# An antibody Fv against an RNA-directed DNA polymerase

The binder covers two mostly helical stretches and their adjoining loops on an RNA-directed DNA polymerase from Pseudomonadota, a surface mixing hydrophobic and charged side chains.

Target sequence: MRQTIRGWHLQLKCDKSLADLSAMFNPILRGWHQYYGRFYESAMSAVWRHLNDYLTRWLMRKHKRRARHKTRARQALGRLAQKFPEAFWHWRLGCVPKAG

Starting Fv: VH: EVQLVESGGGLVQPGGSLRLSCAASGFTFSDSFMNWVRQAPGKGLEWVGEIRNKARSYTTHYAESVKGRFTISRDDSKNSLYLQMNSLKTEDTAVYYCARYDYDKDSPPPSRLGFDPWGQGTTVTVSS VL: DIVMTQTPLSLSVTPGQPASISCKSSQSLLNEFGKTDLNWVLQKPGQSPQRLIYEASKRLSGVPDRFSGSGSGTDFTLKISRVEAEDVGVYYCMQDDDLYTFGQGTKLEIK

Predicted complex (target, then binder):
Amino acid sequence: MRQTIRGWHLQLKCDKSLADLSAMFNPILRGWHQYYGRFYESAMSAVWRHLNDYLTRWLMRKHKRRARHKTRARQALGRLAQKFPEAFWHWRLGCVPKAG
Amino acid sequence: EVQLVESGGGLVQPGGSLRLSCAASGFTFSDSFMNWVRQAPGKGLEWVGEIRNKARSYTTHYAESVKGRFTISRDDSKNSLYLQMNSLKTEDTAVYYCARYDYDKDSPPPSRLGFDPWGQGTTVTVSS
Amino acid sequence: DIVMTQTPLSLSVTPGQPASISCKSSQSLLNEFGKTDLNWVLQKPGQSPQRLIYEASKRLSGVPDRFSGSGSGTDFTLKISRVEAEDVGVYYCMQDDDLYTFGQGTKLEIK
């Protein structure tokens, strides 16, 4: 799962929108949760945190003036997850970035 | 059948308290964000507040007009939503609806579909 | 907080004629996912509200195609191409971009 996320090369996809990323990943994330979630819950939590870190890095690269401020990017992503808790499957489960 | 049924409305004097209930059936209540919306006689709809699910730590949000006086709670084991109203004012006189915030989780990203269902409403009258 | 302003507040229409209702928001309703967080809701006399339109222009299942929504940014319109007797009621726009706010409502009556 983590290796699959790395294979997406998310931080290099600056031409994608958040809507594009949601559309690409949500079916996969839902399938992982339904297949693995009952038996591997702690491992799934680590996968969700890893995905949030990847999305944070993507946000840093998309907004060049914020590239040096990972904490600010994570907090911005956390505020998006509060406003759109349904946008990514793992956000619905409560696995969201910390907002500032 | 997806259904919401409000109860607990009545007549109360200014400064009094009242507790409304909303019974849910036909959907997974524990996954839903639930809302209260009110309508004063002859007036429009006014959002009152929202309570989120367990995954979102049951966080609540309130309209400024009721903040500090109203408390939303839920009991997922009973499929029930509650509104505790304290320090009631005459302007709180309204029909109170409970409503589920709906979305299509199969759309990427999930589409936000507005409130559905709505209950039939329960009437609160605040009068001396 | 996002303020929603509807015009007109009351509308009287001959059956078979078109109707148009305007809604204006105090800030853009275009969200971070490129969708517009604007809904239209109908409350028929003596009934609970029911949803009509989401994302400014998309009809919910079972809503007749004589209802159409349009607009972007801060300016939105609901049109009924040919008003029928069952269309009587109060129409509300509602934003769901930042919590929820309703417009004042537009009462549609038949002449």
């Amino acid at each position: 799962m983590r290796q699959t996320i790395r294979g997406w090369h998310l931080q290099l996809k600056c031409d994608k929108s958040l809507a594009d990323l949601s559309a690409m990943f949500n079916p996969i994330l839902r399938g992982w949760h339904q297949y693995y979630g009952r038996f591997y819950e702690s491992a799934m939590s680590a996968v969700w945190r890893h995905l949030n870190d990847y999305l944070t890095r993507w946000l840093m690269r998309k907004h060049k003036r914020r590239a040096r401020h990972k904490t600010r990017a994570r907090q911005a992503l956390g505020r998006l997850a509060q406003k759109f808790p349904e946008a990514f499957w793992h956000w619905r489960l409560g696995c969201v970035p910390k907002a500032g | 059948e997806v259904q919401l049924v409000e109860s607990g409305g009545g007549l109360v004097q200014p400064g009094g308290s009242l507790r409304l209930s909303c019974a849910a059936s036909g959907f997974t209540f524990s996954d839903s964000f639930m809302n209260w919306v009110r309508q004063a006689p002859g007036k429009g709809l006014e959002w009152v507040g929202e309570i989120r699910n367990k995954a979102r730590s049951y966080t609540t949000h309130y309209a400024e007009s009721v903040k500090g006086r109203f408390t939303i709670s839920r009991d997922d084991s009973k499929n029930s939503l509650y509104l505790q109203m304290n320090s009631l004012k005459t302007e709180d006189t309204a029909v109170y609806y409970c409503a589920r915030y709906d979305y299509d989780k199969d759309s990427p990203p999930p589409s936000r579909l507005g409130f559905d269902p709505w209950g039939q409403g329960t009437t609160v009258t605040v009068s001396s | 907080d996002i303020v929603m302003t509807q015009t007109p507040l009351s509308l009287s229409v001959t059956p078979g004629q078109p109707a148009s209702i305007s809604c204006k928001s105090s800030q853009s309703l275009l969200n971070e996912f490129g969708k517009t967080d604007l809904n239209w809701v109908l409350q028929k006399p003596g009934q609970s509200p029911q949803r009509l339109i989401y994302e400014a222009s998309k009809r919910l299942s079972g809503v007749p195609d004589r209802f159409s929504g349009s607009g972007s940014g801060t300016d939105f319109t609901l049109k009924i191409s040919r008003v029928e007797a069952e269309d009587v009621g109060v129409y509300y726009c509602m934003q769901d971009d930042d919590l929820y706010t309703f417009g004042q409502g537009t009462k549609l009556e038949i002449k």

All structures and binding outcomes here are computer predictions, not measurements. Numbering is sequential along each chain. Binder residues are marked VH or VL, and unmarked residues belong to the target. Each variant is built on and compared with the current lead, initially the starting Fv.

## Variant 1

Q: What does VH Arg112→Ser + VL Phe33→Tyr + VL Asp97→Arg do?

A: It is predicted to diminish binding greatly. In the lead, VH Arg112 and VL Asp97 form salt bridges with Glu86 and Lys83 respectively, while VL Phe33 covers Leu18, Ala19, Phe84 and Ala87. The variant cannot be placed reliably, perhaps because both charge pairs are removed.

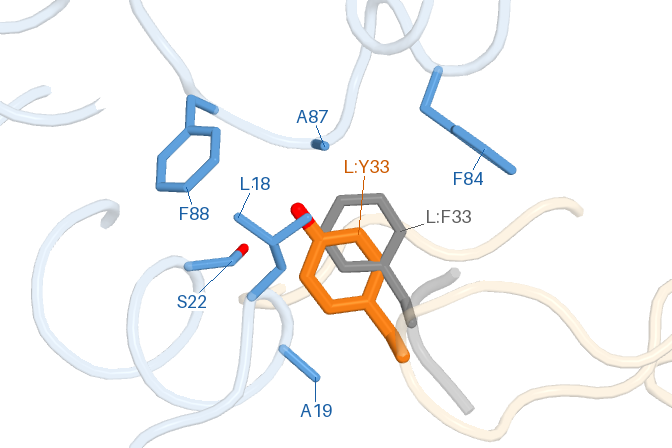
VL Phe33→Tyr overlaid on the lead's pose near Leu18 and Phe84, with the old side chain gray, the new orange and target residues blue. Dashes in these pictures mark polar contacts in a single prediction; the discussion ignores those that don't recur across predictions.

## Variant 2

Q: How does VH Arg56→Gln + VH Pro108→Arg fare?

A: The predicted effect is strongly positive, making this the current lead. VH Gln56 hydrogen-bonds to the backbone of Trp91 and Arg92, replacing contacts with Ala81 and Pro85. VH Arg108 keeps proline's contact with Ala23, and its longer side chain also reaches Pro27. Either substitution could be responsible.

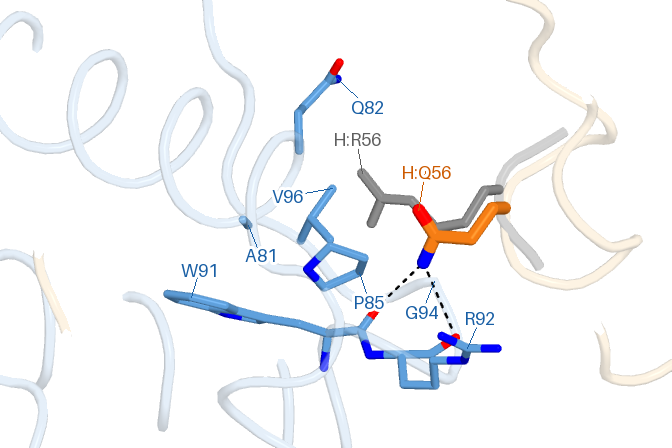
VH Arg56→Gln with Ala81, Pro85, Trp91 and Arg92.

## Variant 3

Q: What follows from VH Pro109→Tyr + VL Asp97→Ile?

A: The pair is predicted to be neutral and is not kept. VH Tyr109 retains Ser22 but loses Ala19, and VL Ile97 gives up the Lys83 salt bridge. A new backbone hydrogen bond from VH Arg108 to Asn26 may compensate.

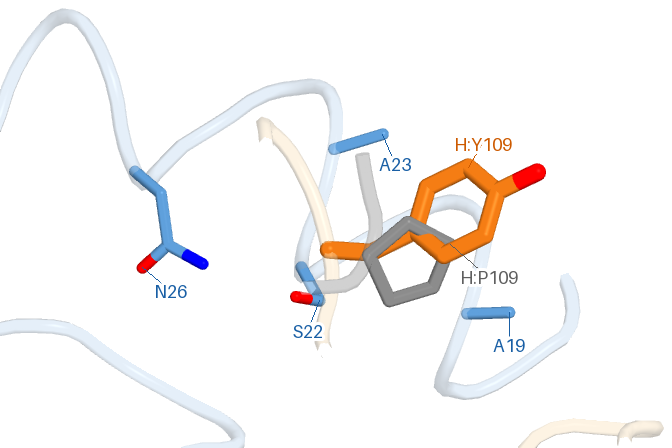
VH Pro109→Tyr beside Ala19, Ser22 and Asn26.

## Variant 4

Q: What about VH Phe33→Gln + VH Gln56→Phe + VH Tyr103→Met?

A: This is predicted to be highly deleterious. VH Gln33 loses Pro85, VH Met103 moves from Glu86 to Pro85, and the binder shifts. VH Phe56 lies against Ala81, Gln82, Pro85 and Val96, but its ring cannot supply glutamine's hydrogen bonds.

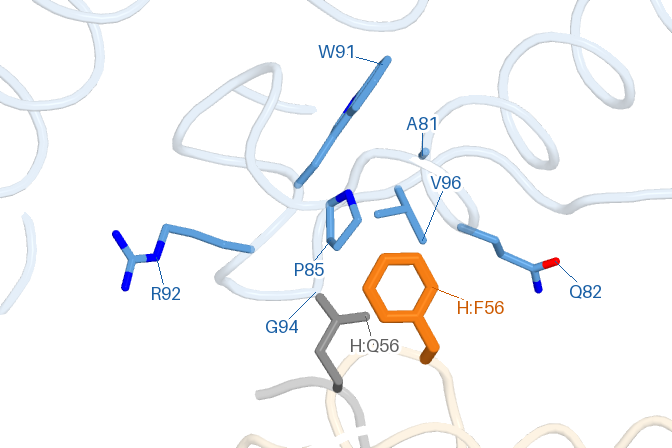
VH Gln56→Phe among Ala81, Pro85, Trp91 and Val96.

## Variant 5

Q: How does VH Arg112→Tyr + VL Phe33→Arg compare?

A: Predicted binding diminishes sharply, with no dependable pose. In the lead, VH Arg112 pairs with Glu86, rests on Phe84 and hydrogen-bonds to the Lys83 backbone. Tyrosine lacks its charge, while VL Arg33 would bring a charge to a largely hydrophobic patch. Both plausibly hurt.

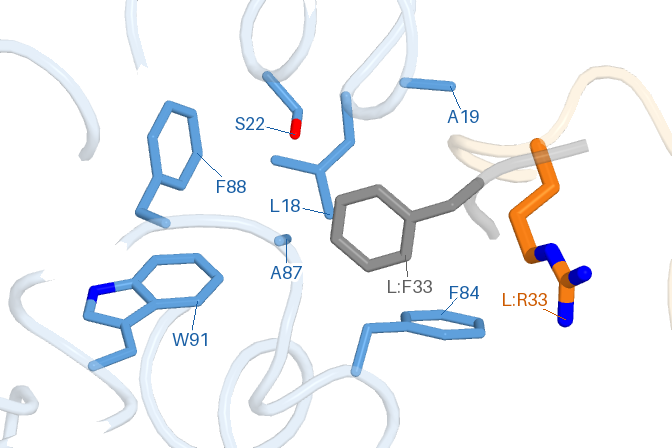
VL Phe33→Arg near Leu18, Phe84 and Phe88.

## Variant 6

Q: What happens with VH Arg108→Lys + VH Arg112→Glu?

A: The predicted effect is strongly negative, and the binder's placement becomes uncertain. VH Lys108 preserves the charge at the position contacting Ala23 and Pro27. VH Glu112 is the likelier culprit, since it would face Glu86 with a like charge.

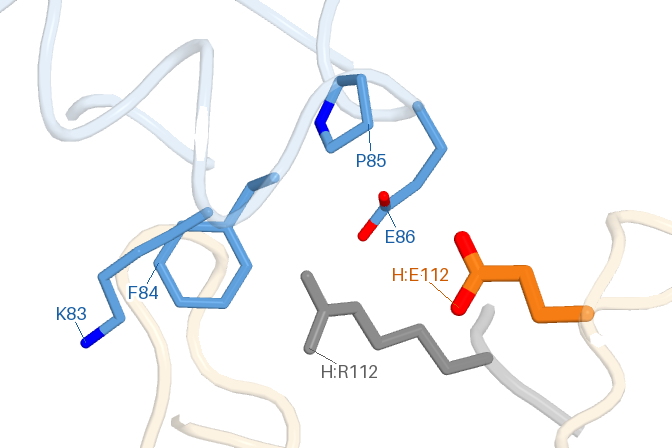
VH Arg112→Glu overlaid on the lead's pose beside Lys83, Phe84 and Glu86.

## Variant 7

Q: What does VH Lys105→Tyr + VL Gly34→Glu do?

A: It is predicted to boost binding and becomes the current lead. VH Lys105 touches Trp89 but sits near the similarly charged Arg30. Tyrosine removes that charge, nestles among Arg30, Glu86, Trp89 and Arg92, and hydrogen-bonds to Arg92 and, through its backbone, Arg30. VL Glu34 bonds to Ser17 and touches Ala19, where glycine has no lasting contact. Both sites may contribute.

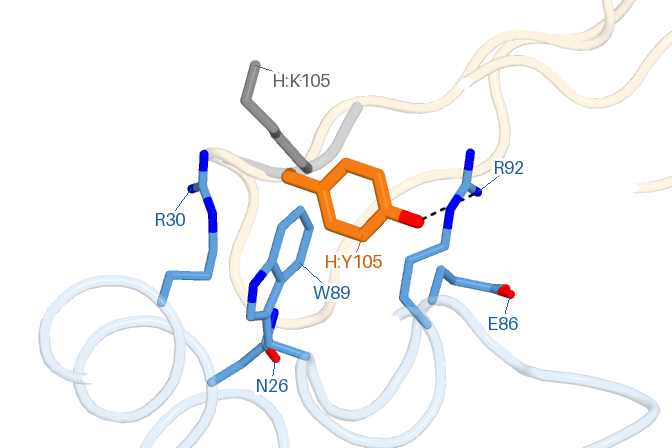
VH Lys105→Tyr among Arg30, Glu86, Trp89 and Arg92.

## Variant 8

Q: How does VH Ala55→Pro + VH Gln56→Arg fare?

A: Predicted binding is essentially unchanged, so the lead stays. VH Pro55 touches Leu93 just as alanine does. VH Arg56 keeps the Trp91 backbone bond and trades the one to Arg92 for bonds to Ala81 and Gln82, apparently an even exchange.

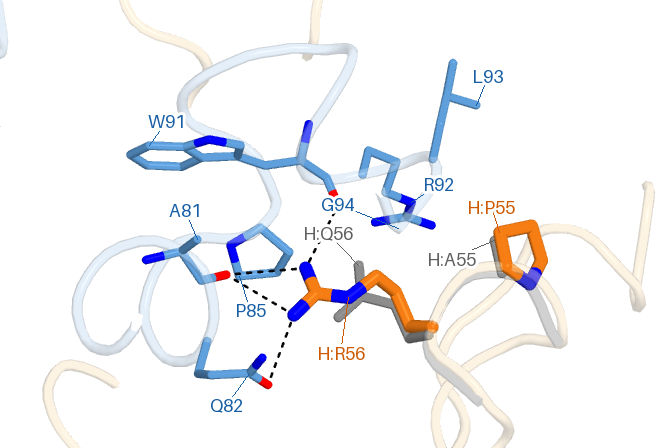
VH Ala55→Pro + VH Gln56→Arg near Gln82, Trp91 and Leu93.

## Variant 9

Q: What comes of VH Tyr105→Val + VH Pro109→Trp + VH Arg112→Leu?

A: The trio is predicted to be severely deleterious, and no trustworthy pose emerges. VH Leu112 cannot form the Glu86 salt bridge, VH Val105 lacks the ring that meets Trp89 and Arg92, and VH Trp109 may crowd Ala19 and Ser22.

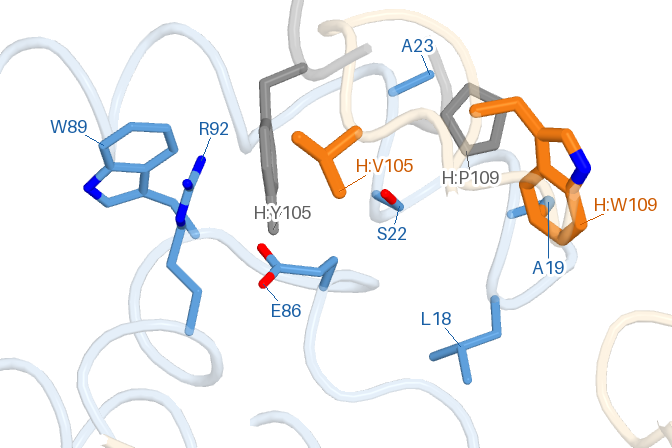
VH Tyr105→Val + VH Pro109→Trp with Ala19, Ser22, Trp89 and Arg92.

## Variant 10

Q: What about VH Asn53→Arg + VH Tyr103→Leu + VH Pro109→Ala?

A: The predicted effect is negative. Where asparagine only grazes Arg92, VH Arg53 bonds to its backbone but brings like charges together. VH Asp31 and VH Phe33 lose their own Arg92 contacts. VH Leu103 still touches Glu86, whereas VH Ala109 lets go of Ala19 and Ser22.

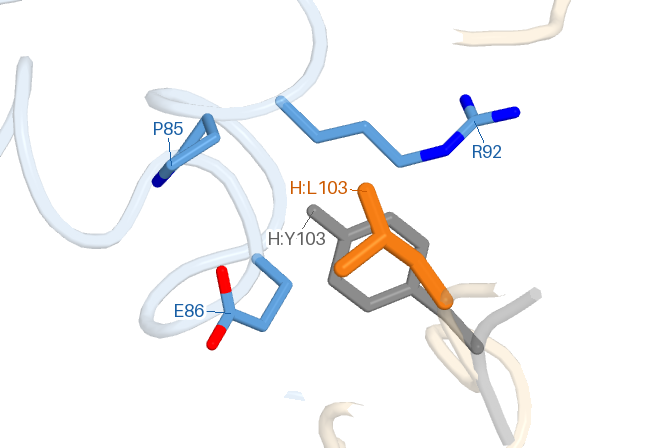
VH Tyr103→Leu beside Pro85, Glu86 and Arg92.

## Variant 11

Q: How does VH Ala55→Pro + VH Tyr105→Met compare?

A: It is predicted to be neutral, leaving the lead in place. VH Pro55 again meets Leu93. VH Met105 loses tyrosine's hydrogen bonds yet still lies against Glu86, Trp89 and Arg92, suggesting that those bonds are dispensable.

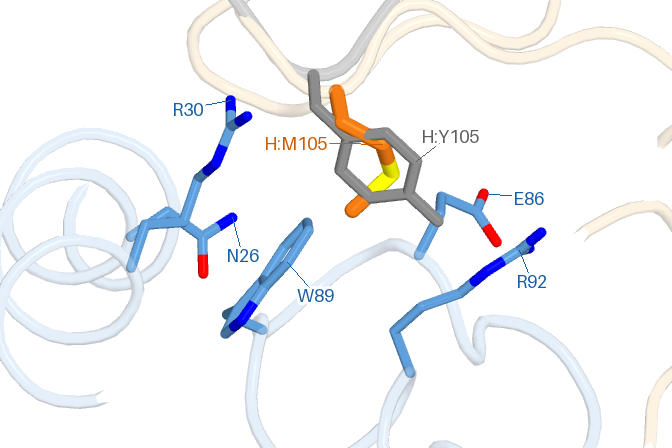
VH Tyr105→Met among Arg30, Glu86, Trp89 and Arg92.

## Variant 12

Q: What happens with VH Phe33→Gln + VH Arg112→Lys + VL Glu34→Ser?

A: Binding is predicted to diminish greatly, with no reliable placement. The VH Phe33 ring on Pro85 and Arg92 is gone, as is the VL Glu34 side chain near Ser17. VH Lys112 stays positive but may not reproduce the contacts of arginine's broad, flat tip.

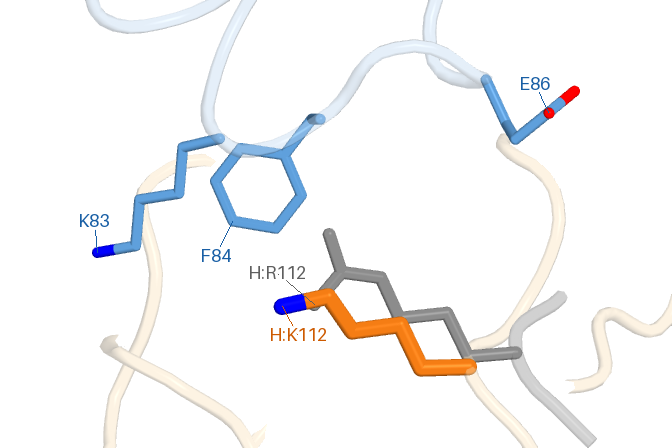
VH Arg112→Lys with Lys83, Phe84 and Glu86.

## Variant 13

Q: What follows from VH Asn53→His + VH Tyr103→Asn?

A: A strongly negative effect is predicted. VH His53 gains a hydrogen bond to Arg92, but the short VH Asn103 scarcely reaches Glu86. VH Arg52, VH Gln56 and VH Tyr105 also lose contacts, so VH Tyr103 may help brace the surrounding interface.

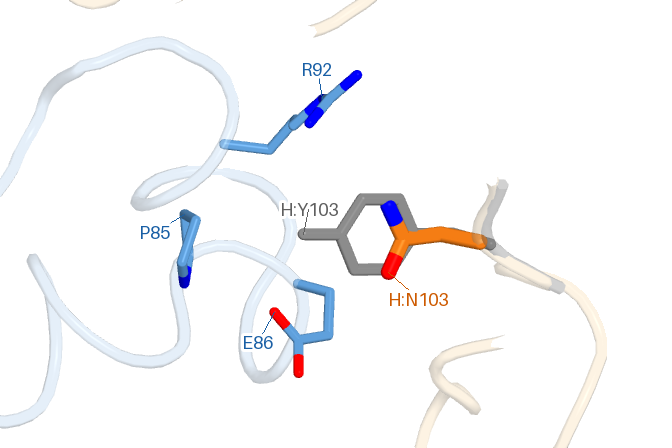
VH Tyr103→Asn near Pro85, Glu86 and Arg92.

## Variant 14

Q: What does VH Phe33→Tyr + VH Tyr101→Lys + VL Phe33→Leu do?

A: The set is predicted to be beneficial and becomes the current lead. VH Tyr33 keeps Pro85 but loses Arg92, and VH position 101 has no stable target contact either way. VL Leu33 retains Leu18, Phe84 and Ala87, exchanging Ala19, Ser22 and Phe88 for Glu86. These contacts do not readily explain the gain.

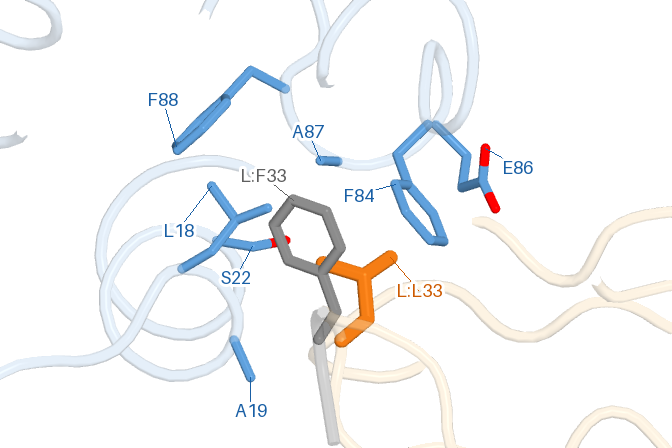
VL Phe33→Leu among Leu18, Phe84, Glu86 and Ala87.

## Variant 15

Q: How does VH Ala55→His + VH Tyr105→Glu fare?

A: The predicted effect is negligible, and the lead stands. VH His55 adds a hydrogen bond to the Leu93 backbone. VH Glu105 keeps Trp89 and forms a salt bridge with Arg92, possibly offsetting its reduced packing.

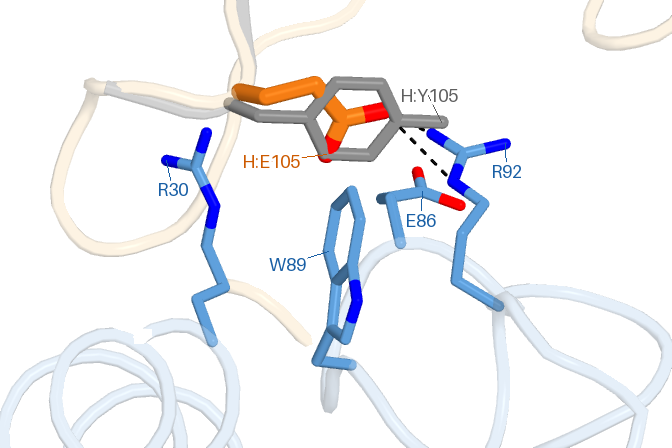
VH Tyr105→Glu beside Arg30, Trp89 and Arg92.

## What this target wants

Variant 14 is the best overall, with far better predicted binding than the start. It combines the substitutions of variants 2, 7 and 14.

Final Fv: VH: EVQLVESGGGLVQPGGSLRLSCAASGFTFSDSYMNWVRQAPGKGLEWVGEIRNKAQSYTTHYAESVKGRFTISRDDSKNSLYLQMNSLKTEDTAVYYCARKDYDYDSRPPSRLGFDPWGQGTTVTVSS VL: DIVMTQTPLSLSVTPGQPASISCKSSQSLLNELEKTDLNWVLQKPGQSPQRLIYEASKRLSGVPDRFSGSGSGTDFTLKISRVEAEDVGVYYCMQDDDLYTFGQGTKLEIK

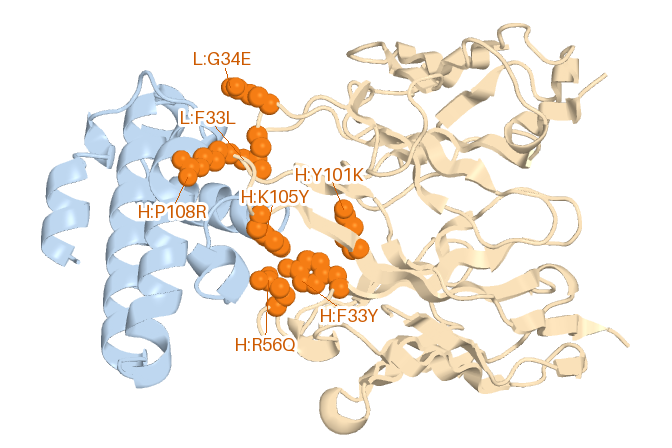
The final complex, with the target pale blue, the binder pale orange and side chains that differ from the start as orange spheres.

The predictions favor an interface centered on the target loop from Lys83 to Ala87, with VH Arg112 and VH Tyr103 meeting Glu86. Every variant replacing either fares worse, although always alongside other substitutions. They also favor an aromatic ring at VH 33 against Pro85 and a hydrophobic side chain at VL 33 against Leu18 and Phe84.

Around this core, the preference is for a hydrogen-bond donor at VH 56 and for tyrosine, methionine or glutamate at VH 105. VH Arg108 and VL Glu34 add contacts with Pro27 and Ser17 respectively, though neither is tested alone.

For predicted binding, avoid replacing VH Arg112, even with lysine, or shrinking VH Tyr103. Be wary too of positive charge beside Arg30, at VH 53 next to Arg92, or in the hydrophobic patch under VL 33.